Sequence changes in a minibinder against a Ruminococcus albus DUF370 protein

The target was a DUF370 domain-containing protein from Ruminococcus albus, or possibly one domain of it. Its modelled binding site spanned strands, loops and helices, with hydrophobic side chains bordered by polar and charged ones.

Target sequence: MIAKISNDFIINTDEIRFILSCKSNSAKEIASNAKKNNTLINATKGKATKSIIVLKNNEVISSDYNPDTLFNKFSMTVNSNINDK

Starting sequence of the 68-residue helical minibinder: DRMIEFYREQGESMIEFAREEGRRLGERLRRDFIEQLDRMARVAPRVRALIEELKAEFLRAFREAMAQ

Co-folded model of the target and the binder:
């Protein structure tokens, strides 16, 4: 299944391990480790990070969409119905 | 149905991550991941029973990781 995780960034949701809020201490640790390993992908387009998306291949994406927005988009992808917050 | 499978796969991935990293991240992982699972249940109430099962499995996996 294909979904937007930022304004111009689209992934296959089958690649997602899990998503965390940027407020989470675990997310900060995971993102820091990914940055050290050169596996952090910045998808914020210069905006503030609101979520961290961990992929099955150990890549980590920082997104400017909050987790609630991401989950709403995932749940609506089958219907091709995209809502703003 | 795809939505239910997506949430199940998310939860299973979080459980696996707890086995891999639970010891290193400690209580922060447990707290943050329980909060995330609760958030998923608020967004998709249809999967609340599934989320409660995943929370129980996650806690077991976390406890096992801490014991190793």
């Amino acid at each position: 299944m294909i979904a937007k995780i930022s304004n111009d960034f689209i992934i296959n949701t089958d690649e997602i391990r899990f998503i965390l809020s940027c407020k989470s201490n675990s997310a900060k640790e995971i993102a820091s480790n990914a940055k050290k390993n050169n596996t952090l992908i910045n998808a914020t387009k210069g905006k503030a990070t609101k979520s961290i998306i961990v992929l099955k291949n150990n890549e980590v994406i920082s997104s400017d969409y909050n987790p609630d927005t991401l989950f709403n988009k995932f749940s609506m992808t089958v219907n091709s119905n995209i809502n703003d917050k | 149905d795809r939505m239910i499978e997506f949430y199940r796969e998310q939860g299973e991935s979080m459980i696996e991550f707890a086995r891999e990293e639970g010891r290193r991240l400690g209580e922060r992982l447990r707290r943050d991941f329980i909060e995330q699972l609760d958030r998923m249940a608020r967004v998709a109430p249809r999967v609340r029973a599934l989320i409660e099962e995943l929370k129980a499995e996650f806690l077991r996996a976390f406890r096992e990781a801490m014991a190793q």

All structures were computed, and each mutation's effect was judged from the predicted interface rather than measured. Each round was compared with the template, meaning the best design up to that point.

Round 1. The mutation p.Ser13Gly removed a side chain in the binder's first helix that lay against target Arg17 and hydrogen-bonded to its backbone. The predicted effect was positive, and the variant became the template. Gly13 only grazed target Arg17 and Phe18, and binder Met3 lost contact with target Ser75. These contacts did not explain the gain, although glycine may have let the helix sit more comfortably against the strand.

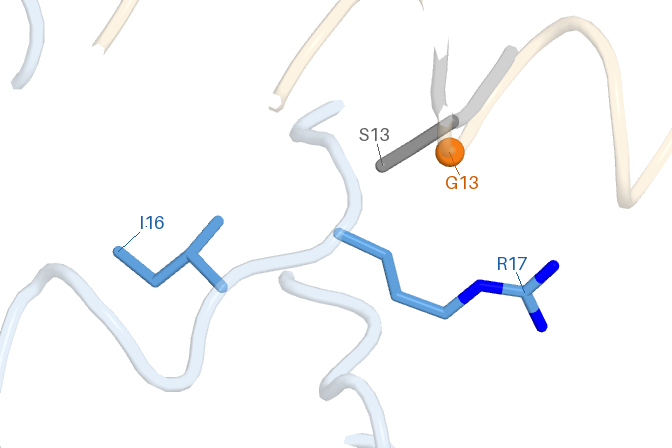
The p.Ser13Gly site, with the old side chain in gray, the new residue in orange and target Ile16 and Arg17 in blue. These views use one predicted model apiece and draw its polar contacts as dashes; a bond that most other predictions lack is treated as absent in the text.

Round 2. Binder Gln10, which hydrogen-bonded to the backbone of target Ile16, was changed by p.Gln10Ile. The variant was a far better predicted binder and was carried forward. Ile10 nestled against target Ile16, Phe18 and Phe71, while binder Gln36 lost its hydrogen bond to the backbone of target Ile19. Covering this hydrophobic patch with a branched, nonpolar side chain probably outweighed the lost bonds.

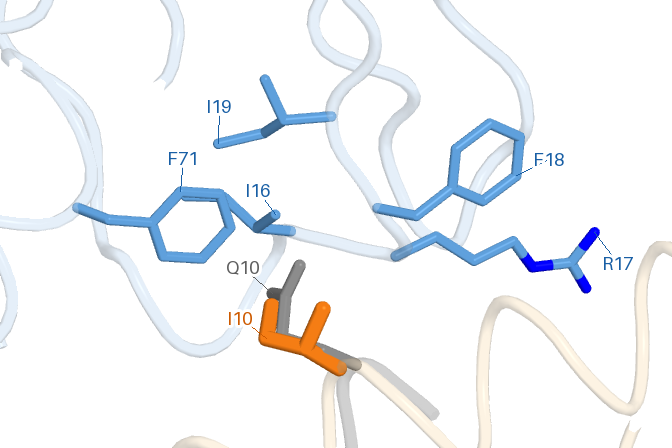
The p.Gln10Ile site with target Ile16, Phe18 and Phe71.

Round 3. In the binder's second helix, p.Asp32Val replaced an aspartate that touched target Ser24 and hydrogen-bonded to the Asn25 and Ser26 backbone and the Ser26 side chain. Predicted affinity was far lower, and the template was retained. The variant could not be placed reliably on the target. Aspartate is well suited to accepting hydrogen bonds at the start of a helix, so valine, whose side chain accepts none, likely removed an anchor.

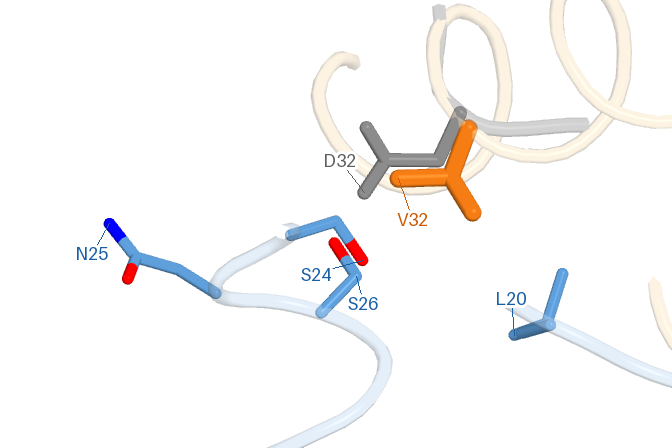
The p.Asp32Val site with target Ser24, Asn25 and Ser26.

Round 4. The mutation p.Arg28Lys kept the positive charge of a second-helix residue that touched target Asn25 and bonded through its own backbone to target Ser26. Predicted affinity was essentially unchanged, so the template stood. Lys28 kept both contacts and added packing and a salt bridge with target Glu29, while binder Phe17 gained contact with target Arg17. The new charge pair apparently contributed little, as is common where water competes.

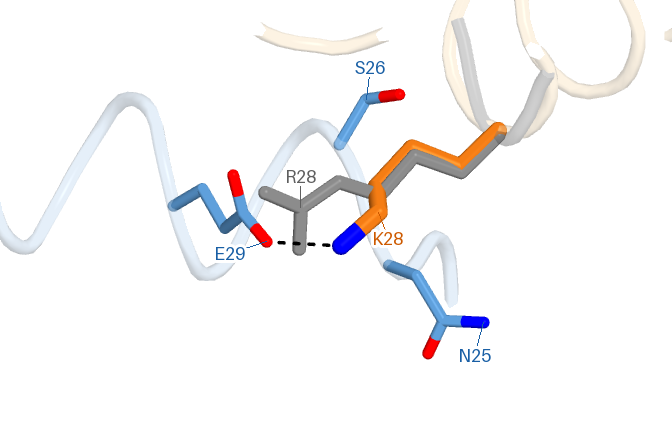
The p.Arg28Lys site with target Asn25, Ser26 and Glu29.

Round 5. Three mutations were combined: p.Ile10Gln, p.Arg23Pro and p.Gln36Leu. Binder Ile10 had contacted target Ile16, Phe18 and Phe71, binder Arg23 had no consistent partner on the target, and binder Gln36 had rested on target Ile19 and Leu20. The variant was predicted to bind far worse and was discarded. No dependable bound arrangement emerged. Lost hydrophobic packing at position 10 and a helix-disrupting proline were both plausible causes, but none of the three mutations was isolated here.

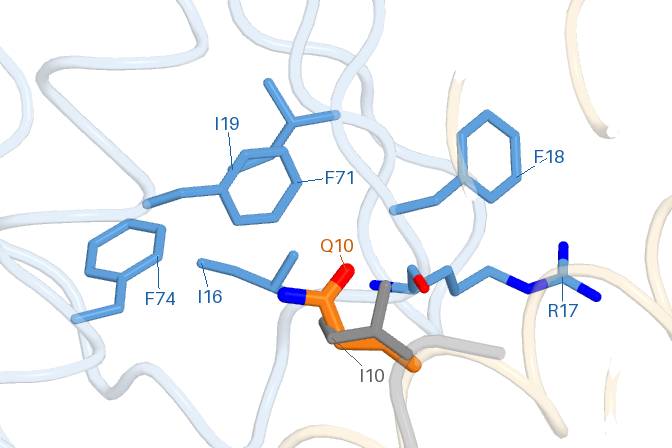
The p.Ile10Gln site with target Ile16, Phe18 and Phe71.

Round 6. With p.His10 in place of isoleucine, written p.Ile10His, an imidazole ring replaced the binder side chain lying against target Ile16, Phe18 and Phe71. The predicted effect was strongly negative, and Ile10 stayed. His10 touched target Phe18 and Ile19, and the binder shifted, picking up contacts with target Ile30, Val54 and Val78 but losing hydrogen bonds to Ser26 and Ser75. Like glutamine, histidine was probably too polar for this patch.

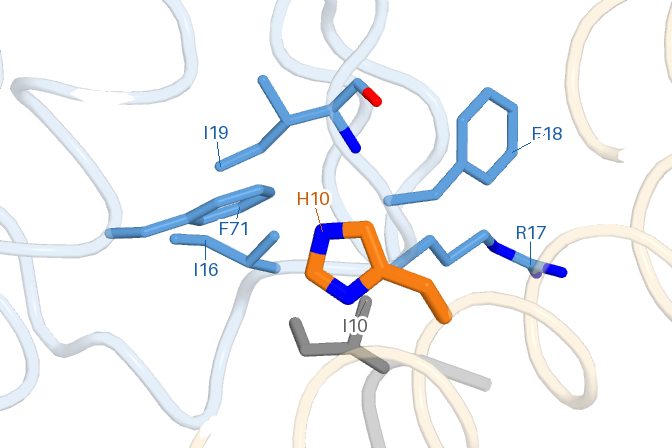
The p.Ile10His site with target Ile16, Phe18, Ile19 and Phe71.

Round 7. The pair p.Leu25Met and p.Arg28Asn altered binder Leu25, which touched target Glu29, and binder Arg28, which contacted target Asn25 and Ser26. Predicted affinity was higher, and both mutations entered the template. Met25 reached target Ser26, Glu29 and Ile30, Asn28 preserved the arginine's contacts, and binder Phe6 gained contact with target Thr13. The flexible methionine may have fitted the target helix more fully, but neither mutation could be credited alone.

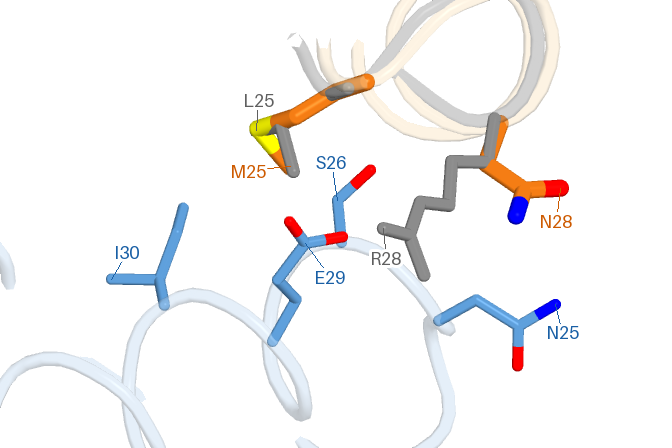
The p.Leu25Met and p.Arg28Asn sites with target Asn25, Ser26, Glu29 and Ile30.

Round 8. Near the binder's amino terminus, p.Met3Gln replaced a methionine that, in this template, again touched target Ser75. The predicted effect was neutral, and the mutation was not adopted. Gln3 hydrogen-bonded to the same serine, suggesting an even trade between light packing and a polar contact.

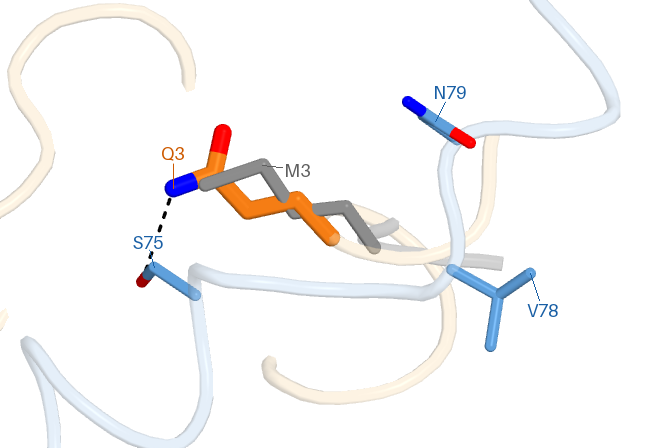
The p.Met3Gln site with target Ser75, Val78 and Asn79.

Round 9. The mutations p.Phe6Tyr and p.Arg39Phe were made together. Binder Phe6 had lain against target Thr13, Phe71 and Phe74, and binder Arg39 had formed a salt bridge with target Asp68. The result was a poorer predicted binder, and neither was kept. Tyr6 touched target Val78 instead, while Phe39 met target Pro67, Asp68 and Phe71 without a charge pair. The salt bridge from binder Glu9 to target Lys56 also disappeared. Either a hydroxyl unsuited to the aromatic patch or the loss of complementary charge could have been responsible.

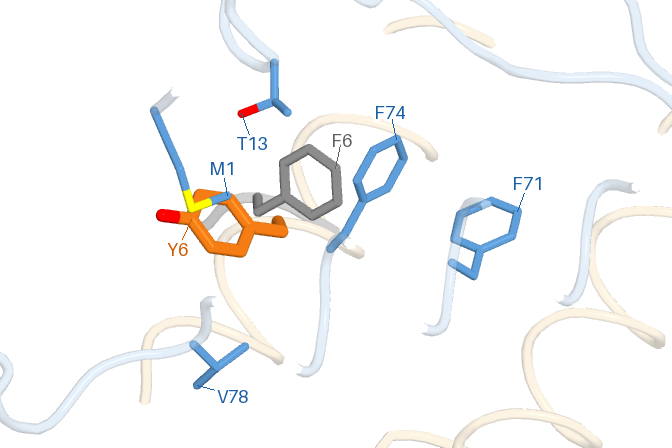
The p.Phe6Tyr site with target Thr13, Phe71, Phe74 and Val78.

Round 10. In the first helix, p.Phe17Met replaced a binder ring that contacted target Arg17, Phe18 and Ile30. The variant was predicted to bind about as well as the template, which was retained. Met17 still reached target Phe18 and Ile30, and binder Ile10 regained a lapsed contact with target Phe71. A sizeable hydrophobic side chain seemed sufficient here, whether aromatic or not.

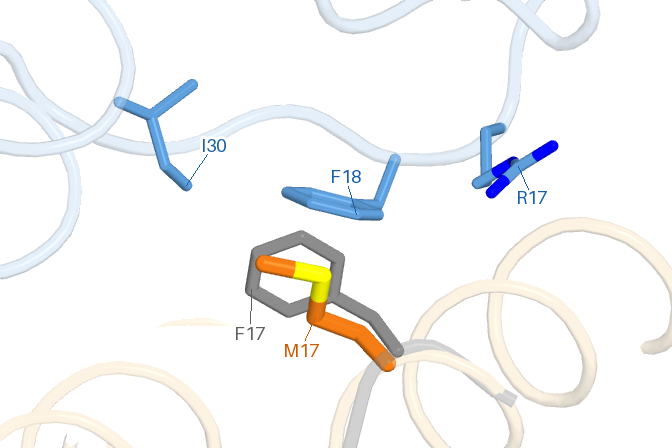
The p.Phe17Met site with target Arg17, Phe18 and Ile30.

Round 11. Binder Gln36, resting on target Ile19 and Leu20, was changed by p.Gln36Trp. Predicted affinity was much lower, and the variant was dropped. Trp36 kept those contacts, reached target Phe71 and hydrogen-bonded to the Ile19 backbone. However, binder Glu9 lost its salt bridge to target Lys56, and binder Val43 lost contact with target Asp68. The bulky indole may have gained local contacts at the expense of the wider fit.

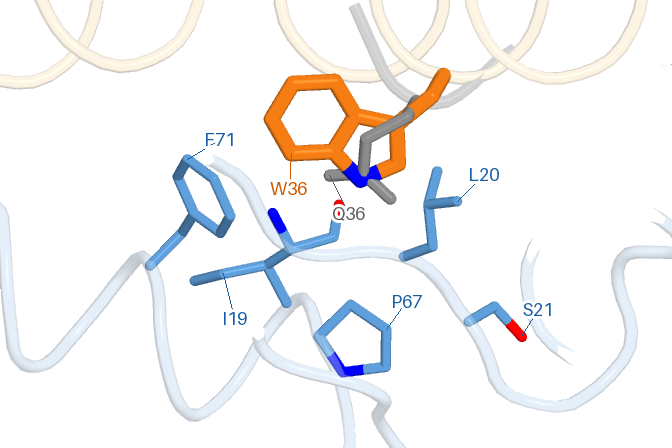
The p.Gln36Trp site with target Ile19, Leu20 and Phe71.

Round 12. The mutation p.Asn28Ala shortened a binder residue that touched target Asn25 and bonded through its backbone to target Ser26. Predicted affinity stayed about level, and Asn28 remained. Ala28 kept the backbone bond but no longer touched Asn25, and binder Met25 lost contact with target Ile30. Neither of the lost contacts appeared to be essential.

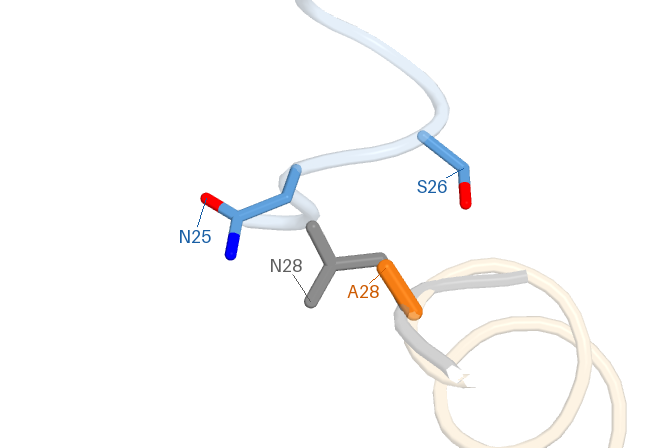
The p.Asn28Ala site with target Asn25 and Ser26.

Round 13. With p.Gln36Asn, the binder side chain lying on target Ile19 and Leu20 became one methylene shorter. This variant was predicted to bind better and became the template. Asn36 touched Leu20 and hydrogen-bonded to the Ile19 backbone. Binder Arg39 gained packing against target Pro67 and Phe71, although binder Leu29 lost its backbone bond to target Ser26. Since tryptophan had also bonded to Ile19, the advantage probably lay in doing so with a compact side chain that let the second helix settle.

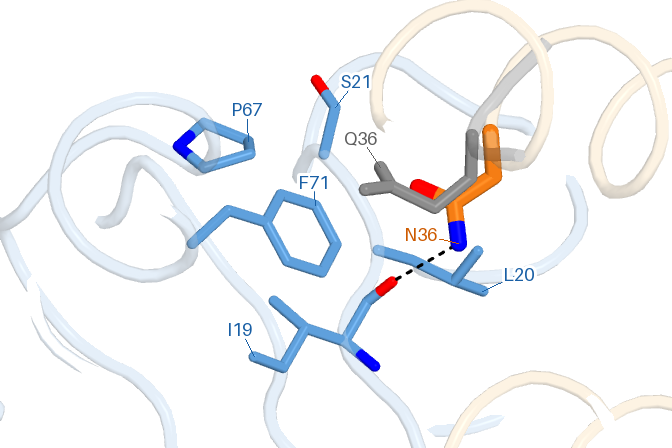
The p.Gln36Asn site with target Ile19, Leu20, Pro67 and Phe71.

Round 14. This round combined p.Met3Gln, p.Leu37Phe and p.Glu53Arg. Binder Met3 had touched target Ser75, whereas Leu37 and Glu53, in the binder's second and third helices, had no persistent target contacts. The predicted effect was positive, and all three were carried forward. Gln3 only brushed Ser75, and neither Phe37 nor Arg53 steadily engaged the target, so the contacts left the gain unexplained. Although p.Met3Gln alone had been neutral in an earlier template, no single mutation could be assigned the benefit.

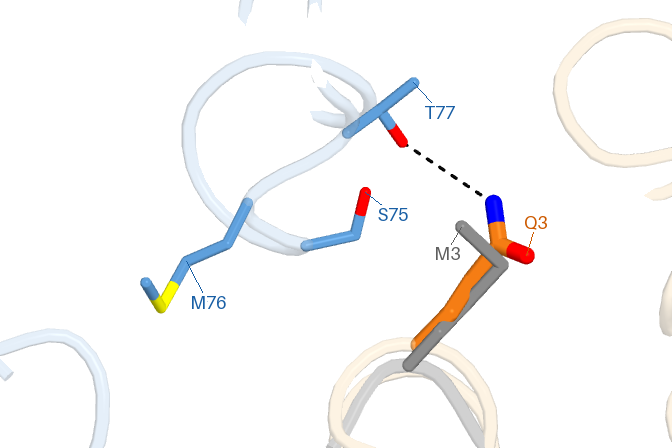
The p.Met3Gln site with target Ser75, Met76 and Thr77.

Round 15. The pair p.Phe6Trp and p.Glu20Phe changed binder Phe6, then against target Phe71, Phe74 and Ser75, and binder Glu20, which formed a salt bridge with target Arg17. The variant was predicted to bind worse and was set aside. Trp6 kept the same partners, but Phe20 found no stable contact, and binder Phe17 parted from target Arg17. Weaker engagement of that arginine was a plausible cause, though a cost from the larger ring at position 6 could not be excluded.

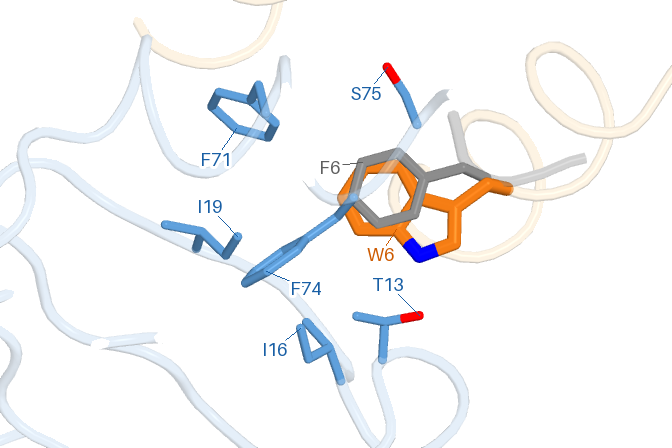
The p.Phe6Trp site with target Phe71, Phe74 and Ser75.

Round 16. The mutation p.Asn28Thr placed a branched side chain where the binder's asparagine contacted target Asn25 and Ser26. The variant was a comparable predicted binder, leaving the template unchanged. Thr28 preserved both the packing against Asn25 and the backbone bond to Ser26, consistent with a position that acted mainly through its main chain.

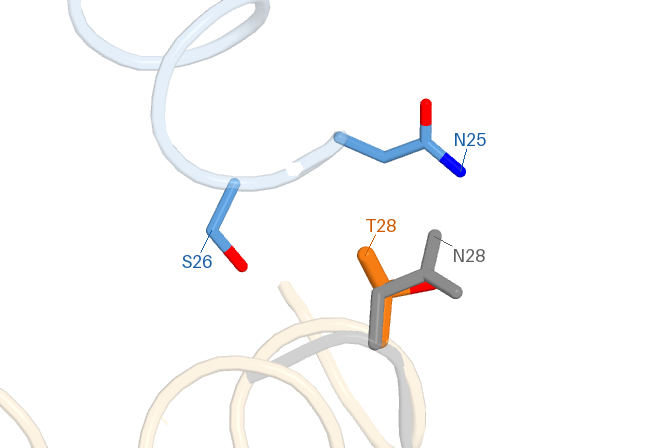
The p.Asn28Thr site with target Asn25 and Ser26.

The best design overall came from round 14 and was a far better predicted binder than the starting design. It carried p.Met3Gln, p.Gln10Ile, p.Ser13Gly, p.Leu25Met, p.Arg28Asn, p.Gln36Asn, p.Leu37Phe and p.Glu53Arg.

Final sequence: DRQIEFYREIGEGMIEFAREEGRRMGENLRRDFIENFDRMARVAPRVRALIERLKAEFLRAFREAMAQ

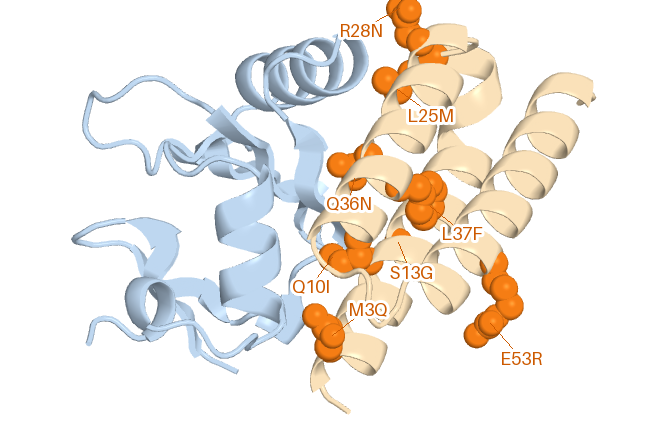
The final complex, with the target in pale blue, the binder in pale orange and side chains that differ from the start as orange spheres.

Against this target, the predictions favored a hydrophobic face supported by hydrogen bonds to the target backbone. The clearest preferences in the binder were nonpolar isoleucine at position 10, against target Ile16 and Phe18; aspartate at 32, bonding to target Asn25 and Ser26; compact asparagine at 36, beside target Ile19; and glycine over serine at 13. Binder Phe6, Tyr7 and Met40 covered target Phe71, while binder Met14, Phe17 and Phe33 covered target Phe18, with methionine also accepted at 17. Binder Met25 and the salt bridges from binder Glu9, Glu20 and Arg39 to target Lys56, Arg17 and Asp68, respectively, belonged to the favored interface but were never tested singly. Binder positions 3 and 28 tolerated substitution. The predictions argued against polar residues at 10, a nonpolar replacement at 32 and a bulky ring at 36. Less certainly, because these came in combinations, they disfavored proline within the first helix, larger rings at 6 and exchanging salt bridges for phenylalanine.